# Nanobody mutations against a bacterial dehydrogenase

The starting design was a 117-residue nanobody with no reliably predicted position on its target, a bacterial dehydrogenase. All structures and binding changes here were computed rather than measured, and reflect how a structure prediction model judged each variant's interface.

Target sequence: MKKFFLFAFALFLSTSLHAQTEKELITDTINDYIEGTSYGNQDQVRNAFHPDLNLYSIRNGKLNVWFGQDYINGIIEGRDTGRKGKILSIDYENDVAVAKAEIIIPGRDAPFIDYFMLAKADGKWTIIHKAYTVKTSD

Starting nanobody: QLQLVESGGGLVQAGGSMRLSCAASGSIIKSTMGWHRQAPGKQRELVAAIGMTIEFEDDSVKGRFTISRDNTKNTVYLQMNSLKVEDTAVYYCARTKIINNKPYKYWGQGTQVTVSS

Predicted complex (target, then binder):
């Protein structure tokens, strides 16, 4: 009877005795946003966003607000946009973080720079707001 | 299920270079792959990550380490240049899959990197 087939204690040796680091968890959340917008997955983006998230930019010198739910609903399911992201920095304290990423979209002359504000609630990091702009060459 | 095998570690002099490899037993295309390290007495920390749409390099290694992937060989690499004594650690390859909006991480056995002064 005793066959558990468990290489269980070999598995023990490779288990993470430590929780994932906060930077690792924040990276996973940002990946949900970038991957979801790259491959057209609304639910994946919804998982990365706080429900009250909005997107902020400056247009013609004035604050432009894009409601986060409208942004998600505008994602075309299954559409490969070719977006790629490079996380440039993550700075966190306790349960709040700021991250910066470069977003490269095929066919555009310059990438976007996204600034994310994140918060951790119930063990989960979500993006609570995002500001973005076009990357300058200077 | 999926096996990850690191190789390429060893002893290297400060200022030197080393390349780590992580061979996966199956496709890595839909995964975010990463290198983590654990120095004596410290917690394991993310060093670099690469997916199909994302990459990350920690500030402690930015400009010195480069992560890359070869999907046809199911292999991830960490090129480490300008090595410092503080880079001494066991380096682990990891695969992250997101299932039902939760990350699950799979680890290799680790490879020792020792940087001597």
């Amino acid at each position: 009877m005793k066959k558990f087939f468990l290489f269980a204690f070999a598995l023990f040796l490779s288990t993470s005795l430590h929780a994932q680091t906060e930077k690792e968890l924040i990276t996973d959340t940002i990946n949900d946003y970038i991957e979801g917008t790259s491959y057209g997955n609304q639910d994946q983006v919804r998982n990365a966003f706080h429900p009250d998230l909005n997107l902020y930019s400056i247009r013609n010198g004035k604050l432009n607000v894009w409601f986060g739910q409208d942004y998600i609903n505008g994602i075309i399911e299954g559409r490969d946009t070719g977006r790629k992201g490079k996380i440039l920095s993550i700075d966190y304290e306790n349960d709040v973080a700021v991250a910066k990423a470069e977003i490269i979209i095929p066919g555009r002359d310059a990438p976007f720079i996204d600034y994310f504000m994140l918060a951790k609630a119930d063990g989960k990091w979500t993006i609570i707001h995002k500001a973005y702009t076009v990357k300058t060459s200077d | 299920q999926l096996q990850l095998v690191e190789s390429g570690g060893g002893l290297v002099q400060a200022g030197g270079s080393m390349r780590l490899s992580c061979a996966a037993s199956g496709s890595i295309i839909k995964s975010t792959m990463g290198w983590h390290r654990q120095a004596p007495g410290k917690q394991r920390e993310l060093v670099a990550a690469i997916g199909m749409t994302i990459e990350f390099e920690d500030d402690s290694v930015k400009g010195r380490f480069t992560i890359s992937r070869d999907n046809t060989k199911n292999t991830v690499y960490l090129q480490m240049n300008s090595l410092k004594v503080e880079d001494t650690a066991v380096y682990y390859c990891a695969r992250t899959k997101i299932i039902n909006n939760k990350p699950y991480k799979y680890w290799g056995q680790g490879t020792q990197v020792t940087v001597s002064s």

Numbering runs sequentially along each chain, not by an antibody scheme. Residues belong to the nanobody unless labelled as the target's.

1. With Phe56Ile in CDR2 and Pro103Lys in CDR3, affinity was predicted to decrease. Neither the start nor the mutant could be placed reliably, so no contacts explained the loss. The start remained the current lead.

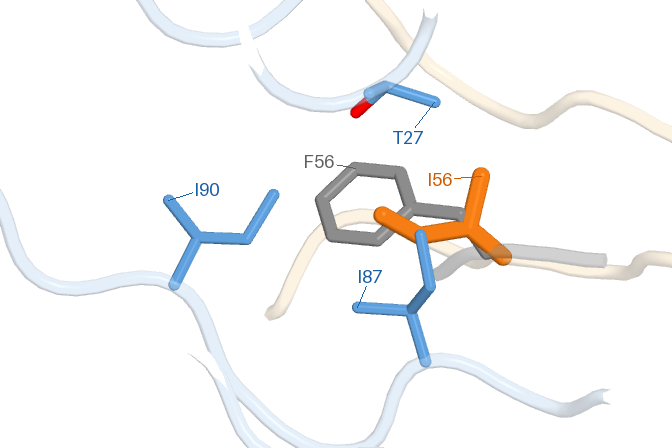
Phe56Ile, with the old side chain in gray, the new one in orange, and target Thr27, Ile87 and Ile90 in blue. Only one of the repeated predictions is pictured each time, with dashes for its possible hydrogen bonds; the text goes by what most predictions agree on, which may be fewer bonds.

2. Per the model, Thr32Asp in CDR1 probably lowered affinity, and it was dropped. It added a negative charge, but the placement remained too uncertain to show what that charge faced.

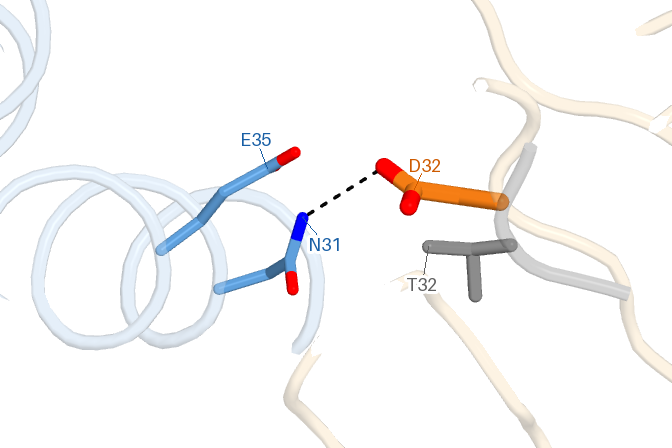
Thr32Asp with target Asn31 and Glu35.

3. In silico, Thr96Tyr in CDR3 was expected to lower affinity. The large aromatic side chain brought no defined binding mode to interpret, and Thr96 stayed.

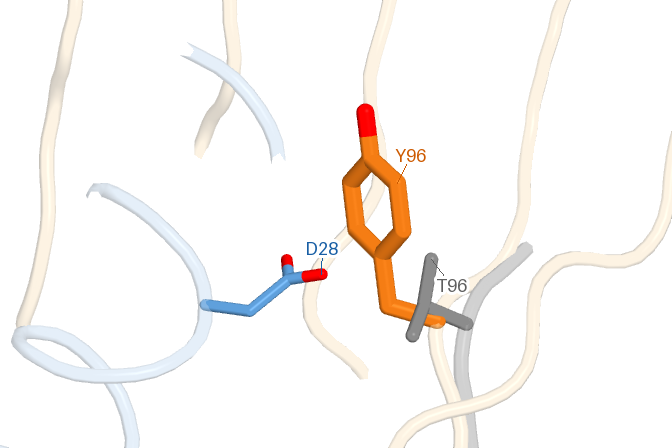
Thr96Tyr with target Asp28.

4. Relative to the current lead, Thr53Asn in CDR2 made a roughly equivalent predicted binder. A defined pose nevertheless appeared: Asn53 hydrogen-bonded to target Ser38, Tyr39 and the Arg83 backbone, lay against target Tyr39 and Lys84, and paired backbones with target Gly85. These contacts brought no clear gain, and the mutation was not kept.

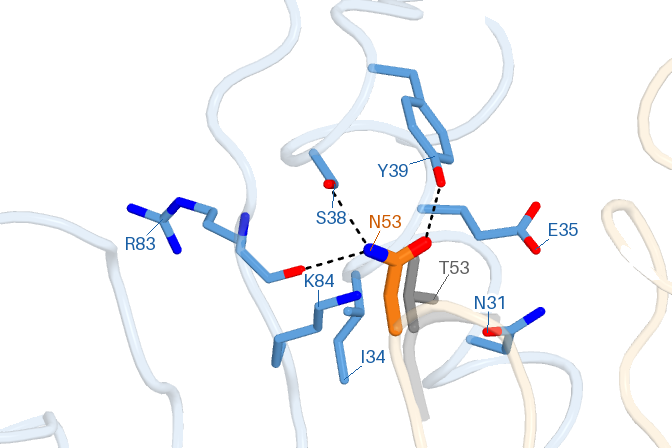
Thr53Asn with target residues including Ser38, Tyr39, Arg83 and Lys84.

5. With Asp58Gln in CDR2, affinity was predicted to fall. The mutation removed a negative charge, but without a dependable pose no lost partner could be identified. Asp58 stayed.

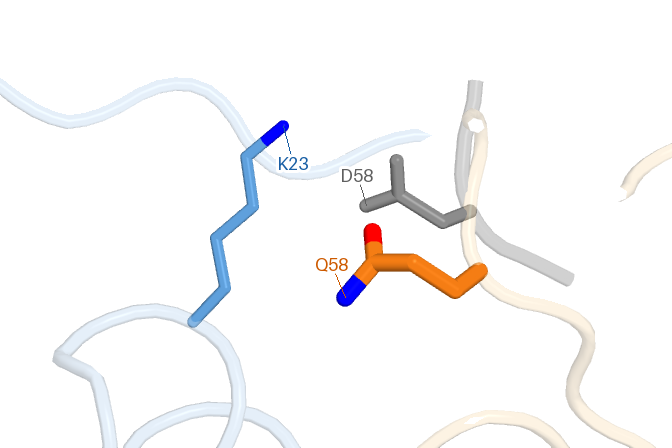
Asp58Gln with target Lys23.

6. According to the model, Thr53Gln probably reduced affinity. Glutamine is just one methylene longer than asparagine, yet this mutant found no settled placement and was set aside.

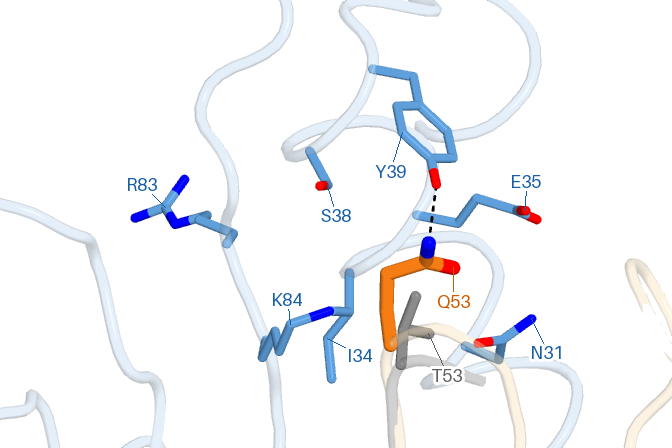
Thr53Gln with target residues including Glu35, Ser38 and Tyr39.

7. In silico, Thr53Val was expected to raise affinity. In a now defined pose, Val53 nestled against target Ile34, Glu35, Ser38, Tyr39 and Lys84, and its backbone hydrogen-bonded to that of target Gly85. Valine has a methyl in place of threonine's hydroxyl, suggesting that this spot between helix and strand preferred a compact nonpolar group. The mutant became the current lead.

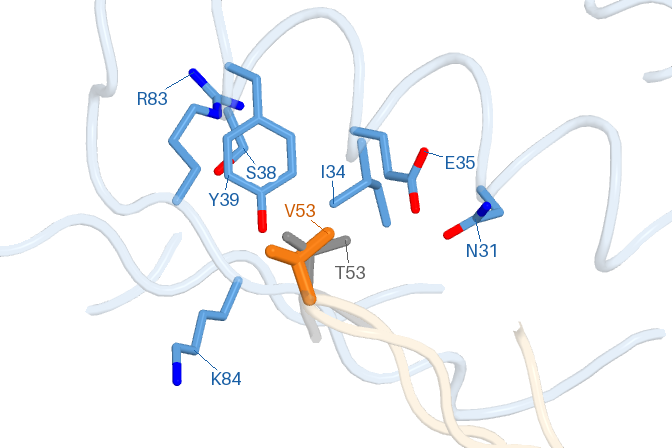
Thr53Val with target residues including Ile34, Glu35, Ser38, Tyr39 and Lys84.

8. Compared with the current lead, Thr96Arg made a better predicted binder and was carried forward. Threonine had made no consistent target contact, whereas arginine rested on target Asp28 and formed salt bridges with target Asp28 and Asp32. Reaching this acidic helix face apparently outweighed the loss of Lys105's contact with target Gln20.

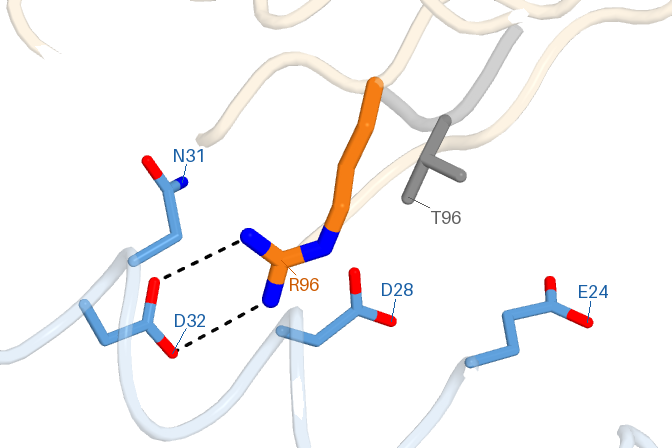
Thr96Arg with target Glu24, Asp28, Asn31 and Asp32.

9. With Phe56Ser, affinity was predicted to decrease. Phenylalanine had covered target Ile87 and Ile90, but serine reached only the former, and Val53 lost contact with target Ile34. A small polar group seemed a poor match for these hydrophobic strand residues, and Phe56 stayed.

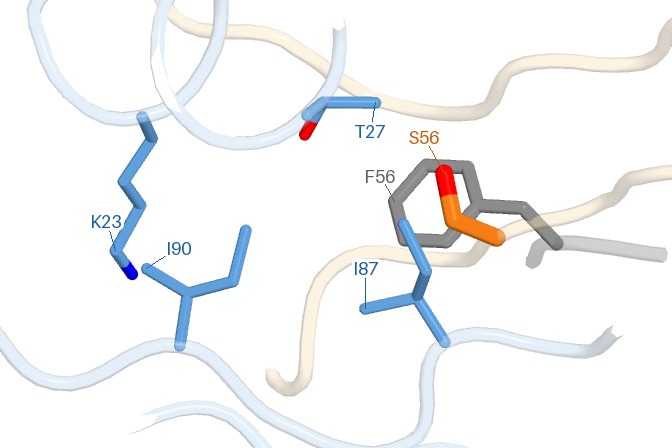
Phe56Ser with target Lys23, Thr27, Ile87 and Ile90.

10. Per the model, Phe56Gly probably lowered affinity sharply, and it was rejected. Glycine lost target Ile90 and only grazed target Ile87. The larger penalty fitted a need for hydrophobic bulk here, though added backbone flexibility may also have contributed.

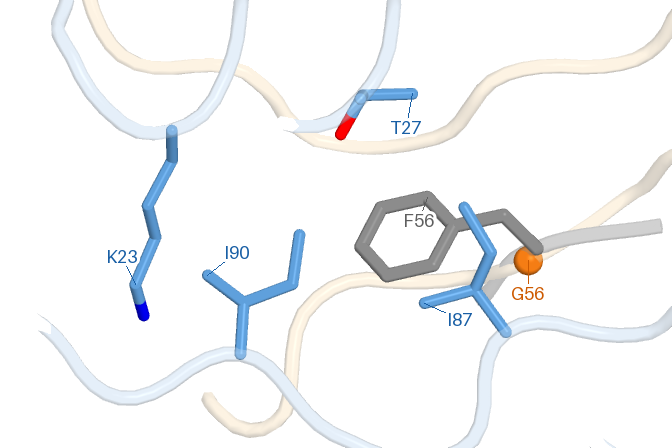
Phe56Gly with target Lys23, Thr27, Ile87 and Ile90.

11. In silico, Met52Glu in CDR2 was expected to leave affinity about the same. Packing against target Tyr39 gave way to a hydrogen bond with it, and Thr32 gained a hydrogen bond to target Glu35. The exchange appeared to balance out, and Met52 was retained.

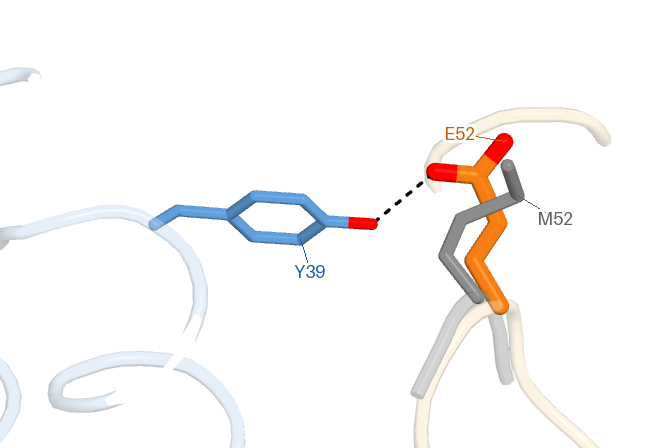
Met52Glu with target Tyr39.

12. Relative to the current lead, Glu55Ile in CDR2 with Lys105Leu in CDR3 made a poorer predicted binder. Position 55 kept its backbone hydrogen bonds to target Gly85 and Ile87, while position 105 traded a salt bridge with target Glu24 for packing against target Gln20 and Glu24. The nanobody shifted, gaining contacts that included a Glu57 salt bridge to target Lys86, but losing Thr32's hydrogen bond to target Asn31 and Arg96's salt bridge to target Asp32. Lost charge pairing along the helix may have mattered, but neither mutation was tested alone. Both were dropped.

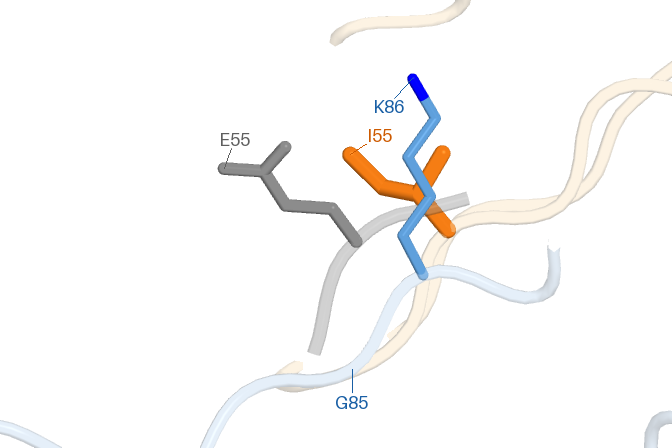
Glu55Ile with target Gly85 and Lys86.

13. With Gly51Ser in CDR2, affinity was predicted to increase. Glycine had had no stable partner, whereas serine hydrogen-bonded to target Asn31. Leu46 also met target Lys23, and the Met52 backbone bonded to target Lys84. These gains seemed to outweigh lost packing of Met52 against target Tyr39 and of Val53 against target Ser38 and Lys84. The mutant became the current lead.

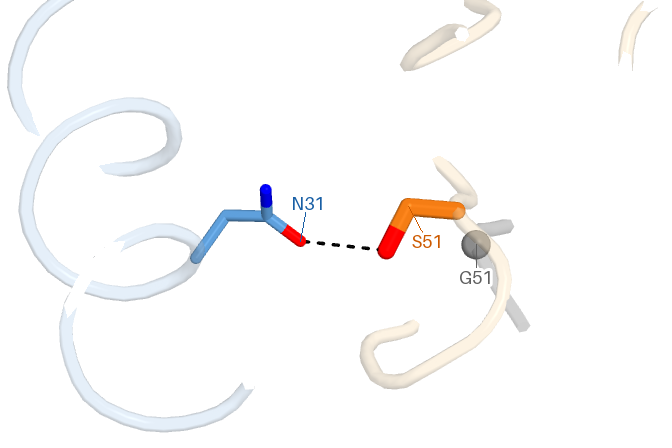
Gly51Ser with target Asn31.

14. According to the model, Val53Gln probably caused a large drop in affinity. Glutamine kept the backbone pairing, touched target Ser38 and added a hydrogen bond to target Tyr39, but lost target Ile34. The extra polar bond apparently could not replace a snug nonpolar fit, and Val53 stayed.

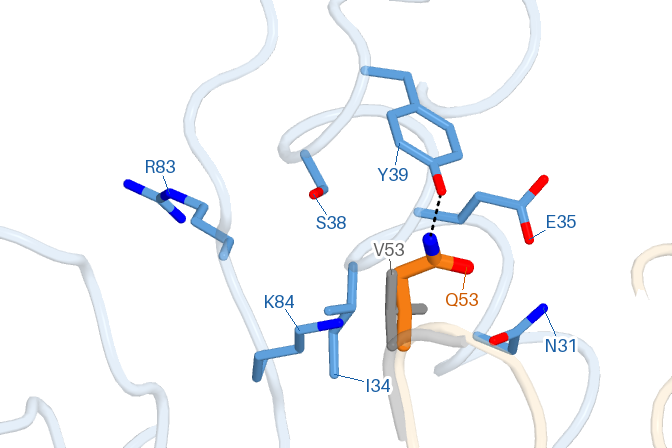
Val53Gln with target residues including Ile34, Glu35, Ser38 and Tyr39.

15. In silico, Glu55Ser with Arg96Asn was expected to lower affinity, and neither was kept. Ser55 preserved the backbone hydrogen bonds but lost contact with target Lys86. Asn96 offered target Asp28 a neutral hydrogen bond in place of packing and a salt bridge. Either change could have contributed.

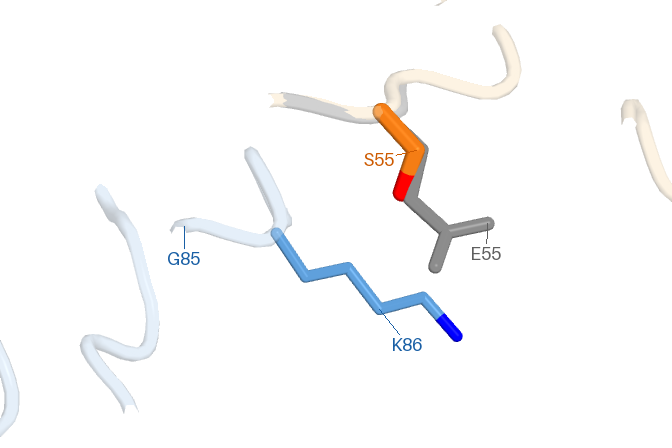
Glu55Ser with target Gly85 and Lys86.

16. Compared with the current lead, Asp58Lys made a far poorer predicted binder and was discarded. Aspartate had formed a salt bridge with target Lys23, whereas lysine found no lasting partner, plausibly because like charges repel. A new hydrogen bond from Arg44 to the backbone of target Ala19 did not compensate.

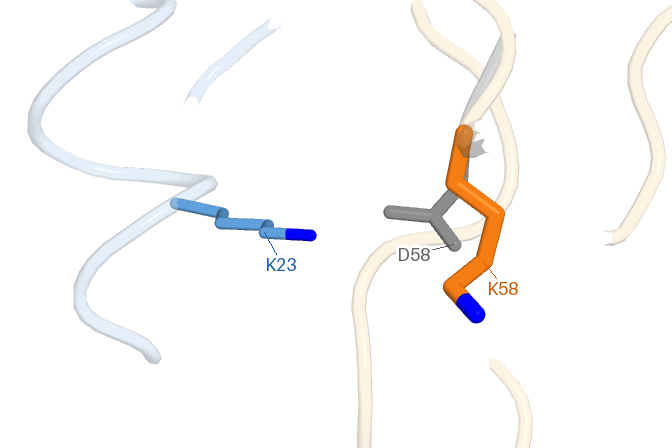
Asp58Lys with target Lys23.

17. With Thr32Val in CDR1 and Ile54Leu in CDR2, affinity was predicted to rise. Val32 pressed against target Asn31, which threonine had only brushed. Leu54 kept contact with that residue and exchanged target Ile34 for target Gly85 and Ile87. Lys105 gained packing against target Glu24, while Glu55 lost its packing against target Lys86. A closer fit across helix and strand was a plausible cause, though the credit could not be divided. Both mutations entered the current lead.

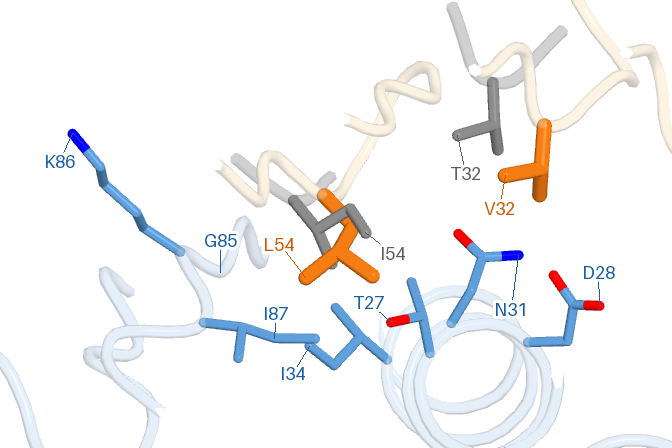
Ile54Leu and Thr32Val with target residues including Asn31, Ile34, Gly85 and Ile87.

18. Per the model, Ile98Asn in CDR3 probably lowered affinity, so Ile98 stayed. Isoleucine had only skimmed target Asp32 and Gln44, and asparagine made no persistent contact. Arg96 also lost its salt bridge to target Asp32, suggesting that Ile98 helped indirectly by positioning the loop.

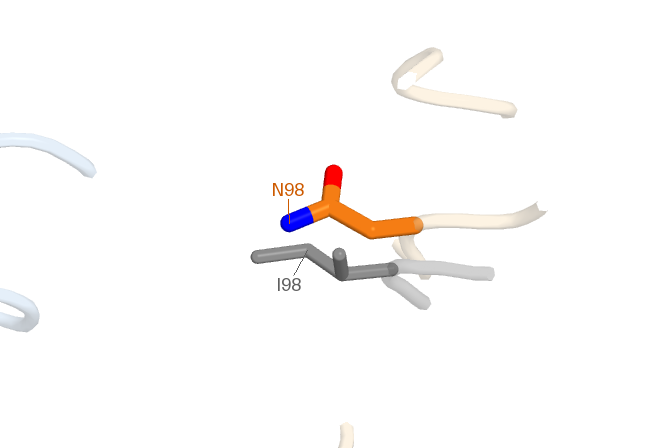
Ile98Asn, with the old nanobody laid onto the new pose and no target residue near enough to draw.

The best design overall was mutant 17, carrying Thr32Val, Gly51Ser, Thr53Val, Ile54Leu and Thr96Arg. It was predicted to bind far better than the start, with a confidently modelled interface.

Final nanobody: QLQLVESGGGLVQAGGSMRLSCAASGSIIKSVMGWHRQAPGKQRELVAAISMVLEFEDDSVKGRFTISRDNTKNTVYLQMNSLKVEDTAVYYCARRKIINNKPYKYWGQGTQVTVSS

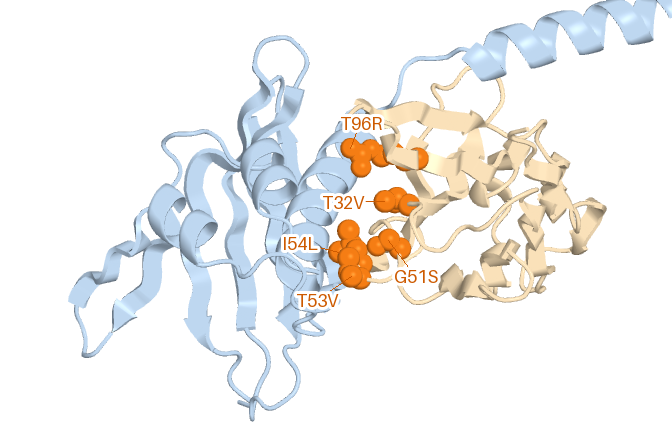
The final complex, with the target in pale blue, the nanobody in pale orange and side chains that differ from the start as orange spheres.

For this target, the predictions favored an interface built around CDR2, with the backbones of residues 53 and 55 paired to the target strand at Gly85 and Ile87. They favored compact, nonpolar valine at 53 against the target helix, a large hydrophobic ring at 56 over target Ile87 and Ile90, and a small hydrogen-bonding serine at 51 facing target Asn31. Val32 and Leu54 were favored as a pair, while position 52 accepted methionine or glutamate.

Around that core, the predictions favored complementary charges: Asp58 opposite target Lys23, Arg96 opposite target Asp28 and Asp32, and, less certainly, Lys105 opposite target Glu24. They argued against shrinking Phe56, placing glutamine at 53, neutralizing or reversing the charge at 58, and replacing Ile98 with asparagine, however light its direct contacts looked.